Mutations in a minibinder against the molecular chaperone DnaK

Target sequence: MADSDRVRELLHAEDAATRRLIATLSSDIKDLSAAREGDNSDDEHDPEGSTLAFERSQADTLLRQSEERLIAIAEAEQRLERGTFGICTLCGNPIPEVRLEIRPYAPTCVACAS

Starting binder sequence: SRELIRRFAKEVRKAAEENPAVEIVLNLLADFVDGNDEKFERDAKRGAKFYPKDPAFKKFFEELLKLKEKIERENQ

None of these binders was made or tested, so all structures and binding effects are computed predictions.

What is the predicted consequence of p.Pro20Gln, at a binder proline resting against target Arg20 and Leu21? Probably weaker engagement, so the starting sequence remains the working design. Glutamine gives up both contacts for a hydrogen bond to target Asp28. The compact proline may fit this end of helix 2 better.

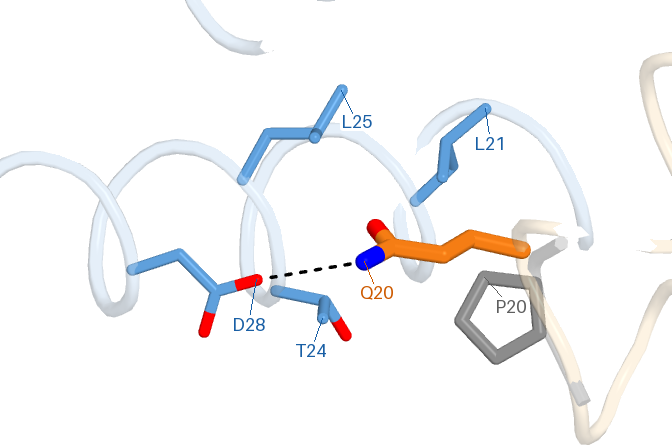
Close-up of p.Pro20Gln, with the old side chain in gray, the new in orange, and target Leu21, Thr24, Leu25 and Asp28 in blue. Throughout, dashed lines are the polar contacts of just the one model drawn; a bond that most other predictions lack is treated as absent in the text.

Does p.Glu18Asn, at a helix 1 position with no steady target contact, impair binding? No, predicted binding is about the same, and the mutation is not kept. Asparagine also finds no lasting partner, which probably explains the indifference.

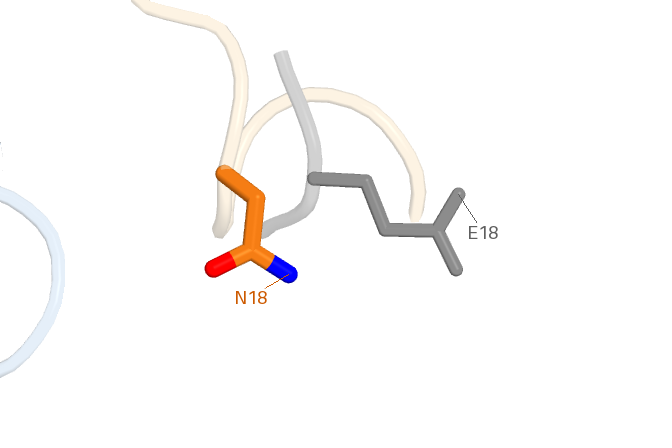
The p.Glu18Asn site, with no target residue near enough to draw.

Binder Pro20 touches target Arg20 and Leu21, Ala30 touches target Ile102 and Arg103, and Arg46 lies along target Gln58, Thr61 and Leu62. What consequence do p.Pro20Phe, p.Ala30Leu and p.Arg46Ile have together? Predicted binding becomes far weaker, and the variant is dropped. Phe20 retains only Leu21 and Ile46 just grazes Leu62. Leu30 adds target Arg99, but binder Asp31 loses its salt bridge to Arg103. Any of the three could contribute.

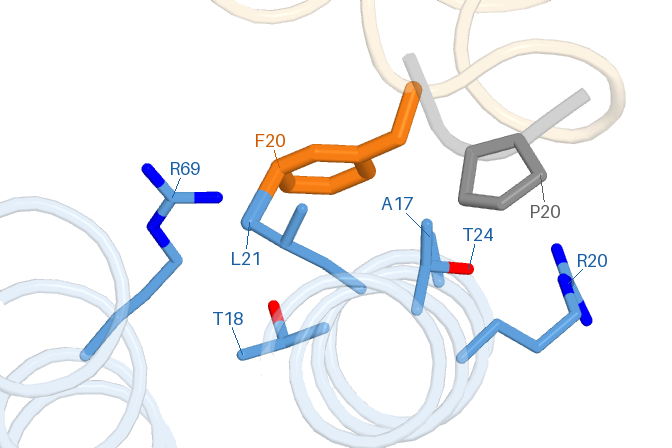
The p.Pro20Phe site beside target Ala17, Arg20, Leu21 and Thr24.

How does p.Phe50Tyr look, at a helix 3 ring lying against target Leu25, Asp28, Ala59 and Leu62? Very promising: predicted binding improves greatly, and this becomes the working design. Tyrosine keeps those contacts, adds target Gln58 and hydrogen-bonds to Asp28, while binder Ile24 gains target Leu62. A ring with a hydroxyl plausibly suits a greasy patch bordered by an acid, though the added packing may matter as much as the bond.

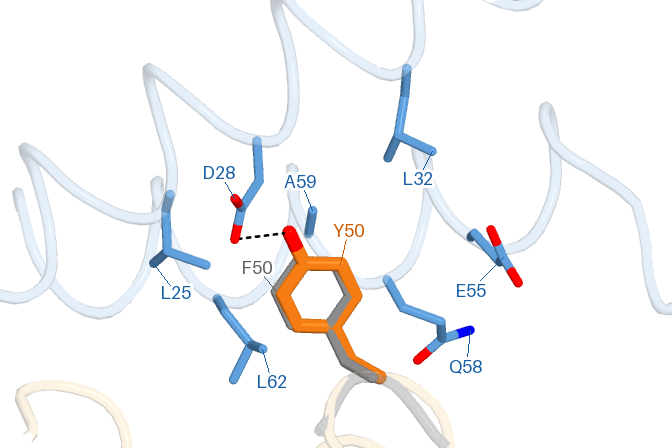
The p.Phe50Tyr site among target Leu25, Asp28, Gln58, Ala59 and Leu62.

Binder Glu23 touches target Ala17 and Leu21 close to the like-charged Glu14, while binder Pro52 and Leu65 have no steady contacts. What should p.Glu23Met, p.Pro52Lys and p.Leu65Phe do to engagement? It is predicted to strengthen, and all three join the working design. Met23 rests on Ala17, Lys52 brushes target Glu55, and Phe65 has no steady partner. Relief of charge repulsion is a plausible reason, but no mutation is tested alone.

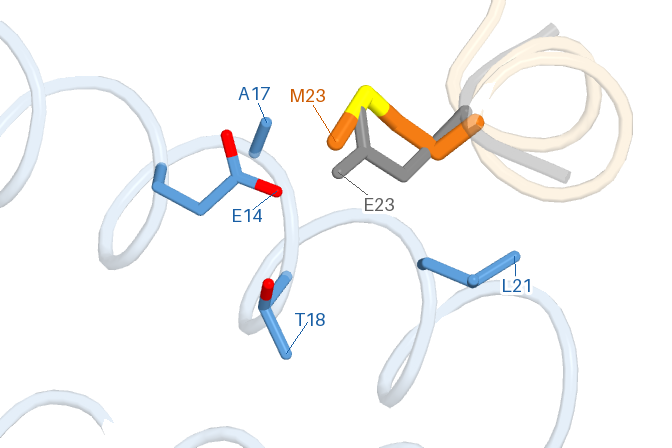
The p.Glu23Met site with target Glu14, Ala17, Thr18 and Leu21.

Does p.Ala30Glu, where binder helix 2 meets target Ile102 and Arg103, impair binding? Yes, modelled binding is badly impaired, and alanine stays. Glutamate keeps both contacts and forms a salt bridge with Arg103, but binder Asp31 loses its own. The new pair seems merely to replace an existing one, while putting a long side chain where a small one fits.

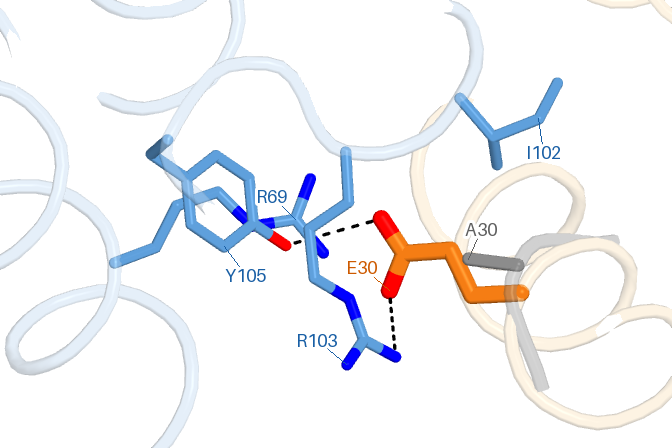
The p.Ala30Glu site near target Arg69, Ile102, Arg103 and Tyr105.

Binder Arg6 pairs with target Glu101, and binder Asn27 hydrogen-bonds to target Arg69 and Arg103. Binder Arg13 touches target Leu10, pairs with Glu14 and bonds to the backbone of Glu101 and Ile102. What consequence do p.Arg6Glu, p.Arg13His and p.Asn27Glu have? Computed binding becomes far weaker, and none is kept. Glu27 forms salt bridges with both target arginines and His13 keeps the backbone bonds, but Glu6 touches only target Val98. Losing two helix 1 salt bridges to an acidic surface may outweigh the gains.

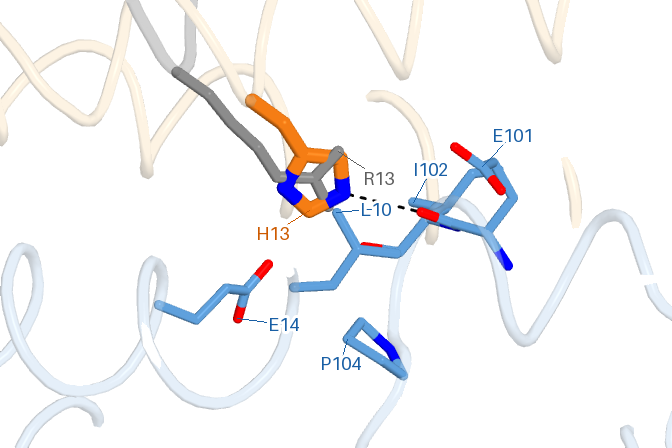
The p.Arg13His site with target Leu10, Glu14, Glu101 and Ile102.

Binder Ile5 touches target Ile102, Asp31 pairs with target Arg103, and Arg46 lies along target Gln58, Thr61 and Leu62. How do p.Ile5Ala, p.Asp31Ser and p.Arg46Lys look? Poor; predicted binding deteriorates, and the working design stands. Lys46 keeps arginine's neighbours, but Ala5 scarcely reaches Ile102 and Ser31 has no steady partner. A looser hold around Ile102 and Arg103 is one likely cost.

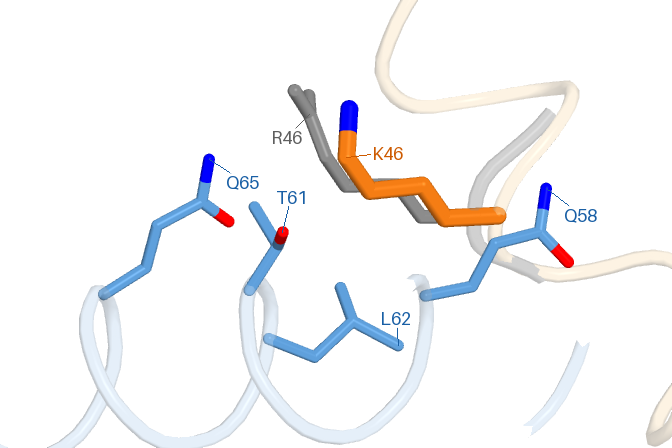
The p.Arg46Lys site along target Gln58, Thr61, Leu62 and Gln65.

Binder Asp34 pairs with target Arg99 and Arg103 and touches Val110. Binder Asp43 bonds to target Gln65, near Arg46's patch. What is expected of p.Asp34Gln, p.Asp43Asn and p.Arg46Ala? Weaker predicted engagement, so they are set aside. Gln34 turns both salt bridges into hydrogen bonds, Asn43 keeps its bond, and Ala46 loses target Thr61. Lost charge pairing and reduced packing could both matter.

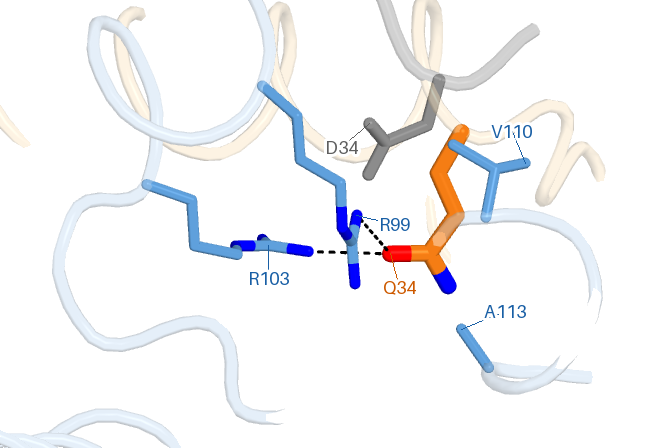
The p.Asp34Gln site with target Arg99, Arg103, Val110 and Ala113.

Binder Arg13 links target Leu10 and Glu14 to the Glu101 and Ile102 backbone, whereas binder Leu28 and Gly47 lack steady contacts. Do p.Arg13Lys, p.Leu28Met and p.Gly47His impair binding? Yes, predicted binding is impaired, and the variant is dropped. The binder shifts, with Lys13 losing Leu10 and the Glu101 bond. His47 bonds to target Gln58, and Met28 still has no steady partner. The lost arginine contacts may be responsible, though this variant alone cannot show it.

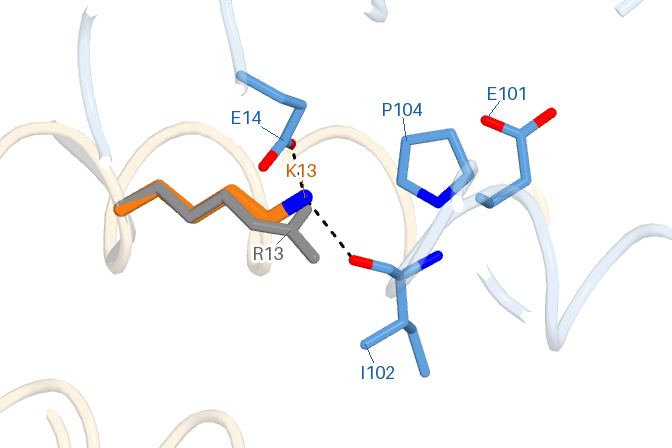
The p.Arg13Lys site near target Glu14, Glu101 and Ile102, with the old binder laid onto the new pose.

What consequence does p.Asp34Tyr have, at the binder acid paired with target Arg99 and Arg103? Predicted binding becomes much weaker, and aspartate stays. Tyrosine lies against target Arg99 and Val110 and bonds to the Arg99 backbone, but both salt bridges vanish. These two arginines appear to favor a compact, negatively charged partner.

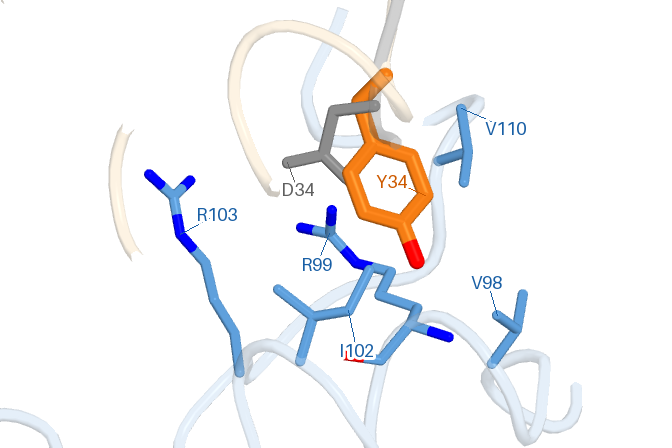
The p.Asp34Tyr site among target Arg99, Arg103 and Val110.

How does p.Ile24Phe look, where binder helix 2 touches target Leu21 and Leu62? Poor; modelled binding deteriorates, and isoleucine stays. Phenylalanine keeps Leu62 but loses Leu21. Its broad, rigid ring may fit awkwardly between the two target helices.

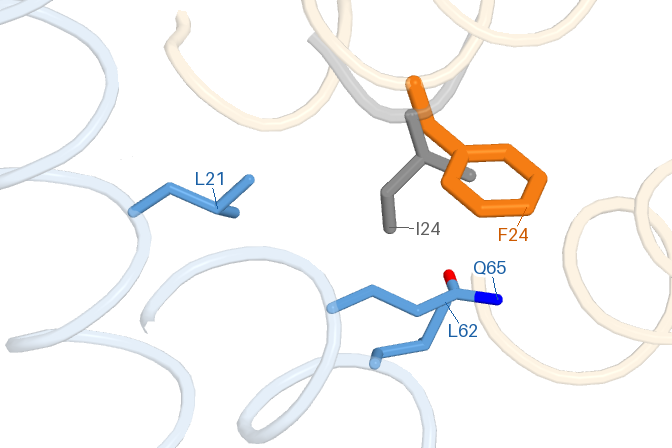
The p.Ile24Phe site with target Leu21, Leu62 and Gln65.

What should p.Arg13Lys do alone, at the binder arginine that reaches target Leu10, Glu14, Glu101 and Ile102? Engagement is predicted to weaken, so arginine stays. Lysine keeps the Glu14 salt bridge and the Ile102 backbone bond, but again loses Leu10 and Glu101, and the binder again shifts. Charge alone seems insufficient, probably because arginine's forked tip can donate hydrogen bonds across a wider span.

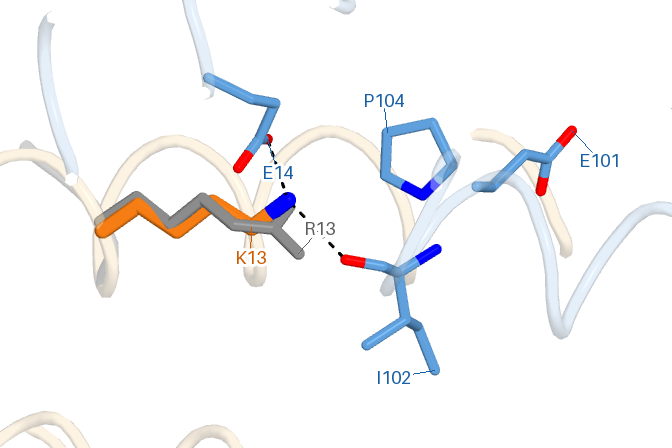
The lone p.Arg13Lys mutation near target Glu14, Glu101 and Ile102, with the old binder laid onto the new pose.

Does p.Lys49Glu, at a helix 3 lysine paired with target Asp28, impair binding? No; predicted binding is left essentially intact, and the working design is unchanged. Glutamate hydrogen-bonds to target Gln58 instead. Either the salt bridge contributes little or the new bond compensates.

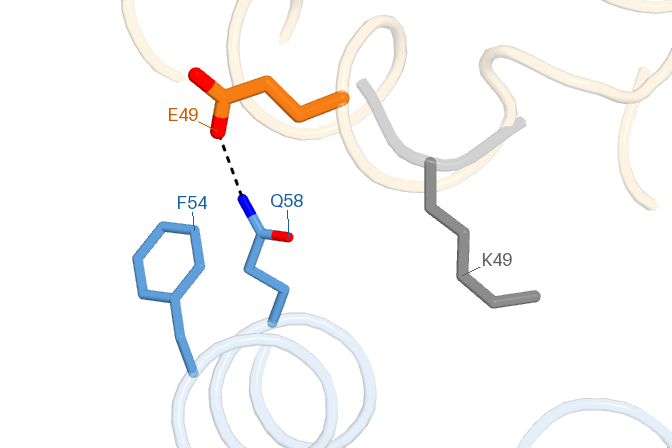
The p.Lys49Glu site beside target Phe54 and Gln58.

What consequence does p.Ile24Glu have, at the binder's contact with target Leu21 and Leu62? Hardly any is predicted, and the mutation is not adopted. Glutamate only skims target Leu62 and Arg69. Isoleucine's packing thus seems dispensable, suggesting that phenylalanine's difficulty here is bulk or shape.

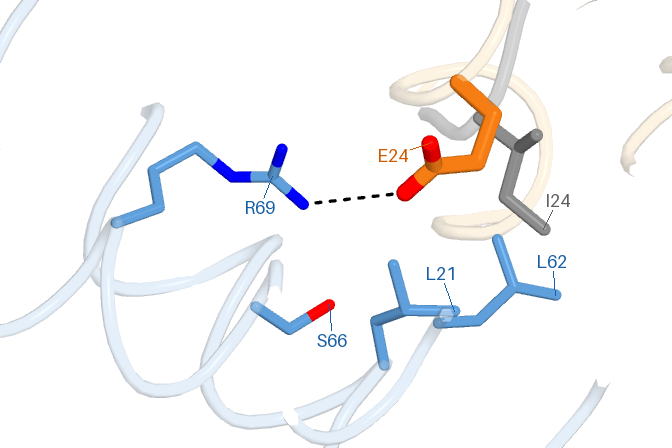
The p.Ile24Glu site with target Leu21, Leu62, Ser66 and Arg69.

How does p.Ala21Gly look, at a helix 2 alanine that just grazes target Leu21? Unremarkable, with computed binding about the same, and alanine stays. Glycine makes equally faint contact, so the methyl group probably adds little to the interface.

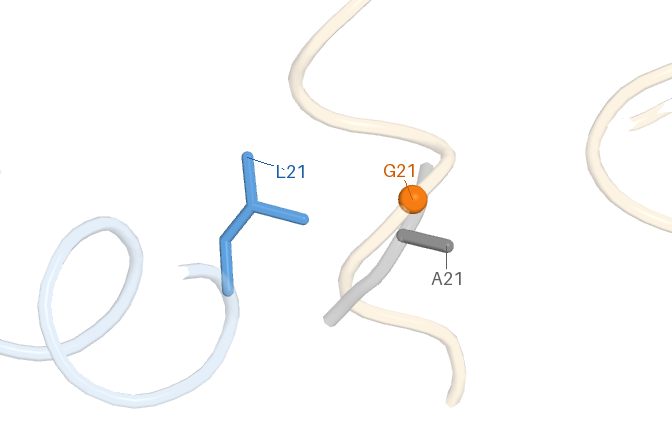
The p.Ala21Gly site next to target Leu21.

Binder Pro20 touches target Arg20 and Leu21, Arg46 spans target Gln58, Thr61 and Leu62, and Lys49 pairs with target Asp28. What is expected of p.Pro20Leu, p.Arg46His and p.Lys49Ile? Far weaker predicted engagement, and none is kept. Leu20 retains proline's partners, His46 bonds to Gln58 but loses Leu62, and Ile49 rests on target Phe54 and Gln58. Since position 49 tolerates charge reversal, the other two mutations are likelier causes, though neither is isolated.

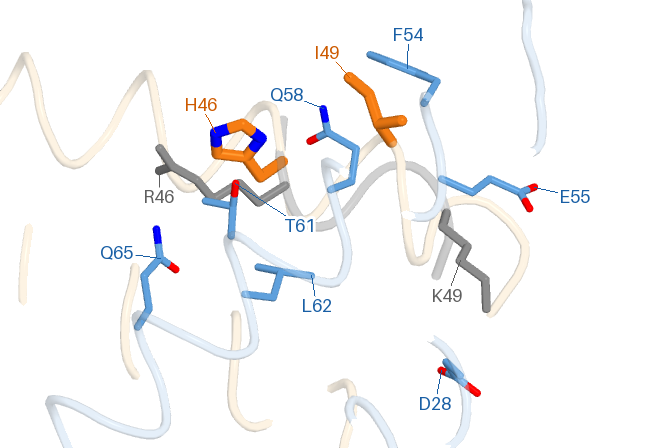
The p.Arg46His and p.Lys49Ile sites with target Asp28, Phe54, Gln58, Thr61 and Leu62.

Binder Arg6 pairs with target Glu101, while binder Lys49 and Tyr50 both engage target Asp28. Do p.Arg6Leu, p.Lys49Leu and p.Tyr50Phe impair binding? No; predicted binding is about level, and the working design stands. Leu6 lies against target Val98 and Glu101, Leu49 against target Glu55 and Ala59, and Phe50 against target Thr24 and Leu25. New packing may offset the lost polar bonds, so tyrosine's hydroxyl does not appear essential in every setting.

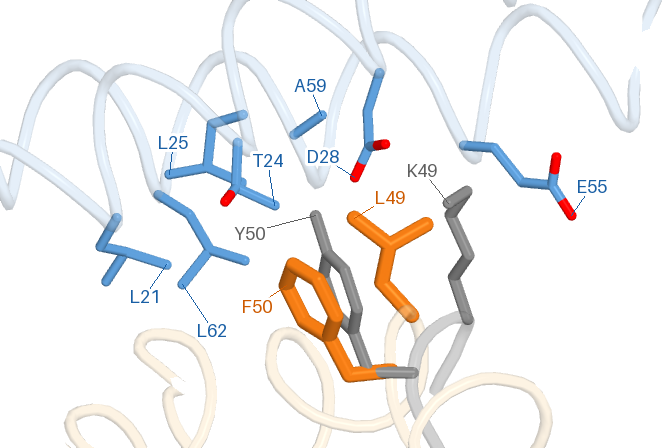
The p.Tyr50Phe and p.Lys49Leu sites with target Thr24, Leu25, Asp28, Glu55 and Ala59.

Binder Ala9 brushes target Ile102, binder Leu29 rests on it, and binder Arg46 lies along target Gln58, Thr61 and Leu62. What consequence do p.Ala9Gly, p.Leu29Val and p.Arg46Met have? Modelled binding becomes far weaker, and the variant is dropped. All three keep their partners, so their own contacts do not explain the fall. Binder Ile5 does lose Ile102, and glycine and valine, which favor helices less, might loosen this region.

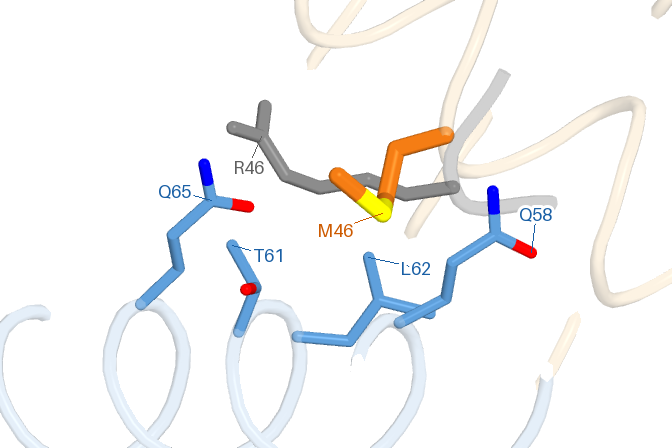
The p.Arg46Met site along target Gln58, Thr61, Leu62 and Gln65.

The best design overall carries p.Glu23Met, p.Phe50Tyr, p.Pro52Lys and p.Leu65Phe. It is predicted to bind far better than the start, and its interface is modelled with confidence.

Final binder sequence: SRELIRRFAKEVRKAAEENPAVMIVLNLLADFVDGNDEKFERDAKRGAKYYKKDPAFKKFFEELFKLKEKIERENQ

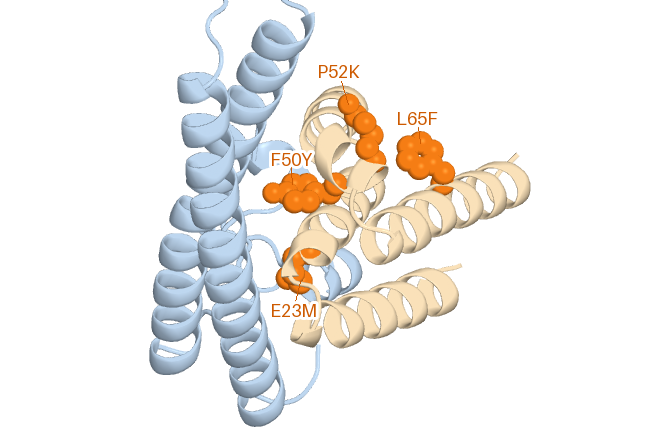
The final complex, with the target pale blue, the binder pale orange and the side chains that differ from the start as orange spheres.

What does DnaK want from a binder? Around target Arg99, Ile102 and Arg103, the predictions favor aspartate at binder position 34 and a small alanine at 30. Combined mutations also suggest keeping binder Asp31 and the hydrophobic Ile5 and Leu29. Arginine is favored at 13, linking target Glu14 to the Glu101 and Ile102 backbone, and proline at 20 against target Arg20 and Leu21.

Tyrosine at 50, facing target Asp28, gives the clearest predicted gain, and an uncharged residue at 23 may help near target Glu14. Every variant replacing binder Arg46 fares worse, though always alongside other mutations. Binder positions 18, 21 and 49 look more forgiving. The predictions favor avoiding lysine at 13, glutamine at 20, a bulky ring at 24, larger side chains at 30 and loss of the negative charge at 34.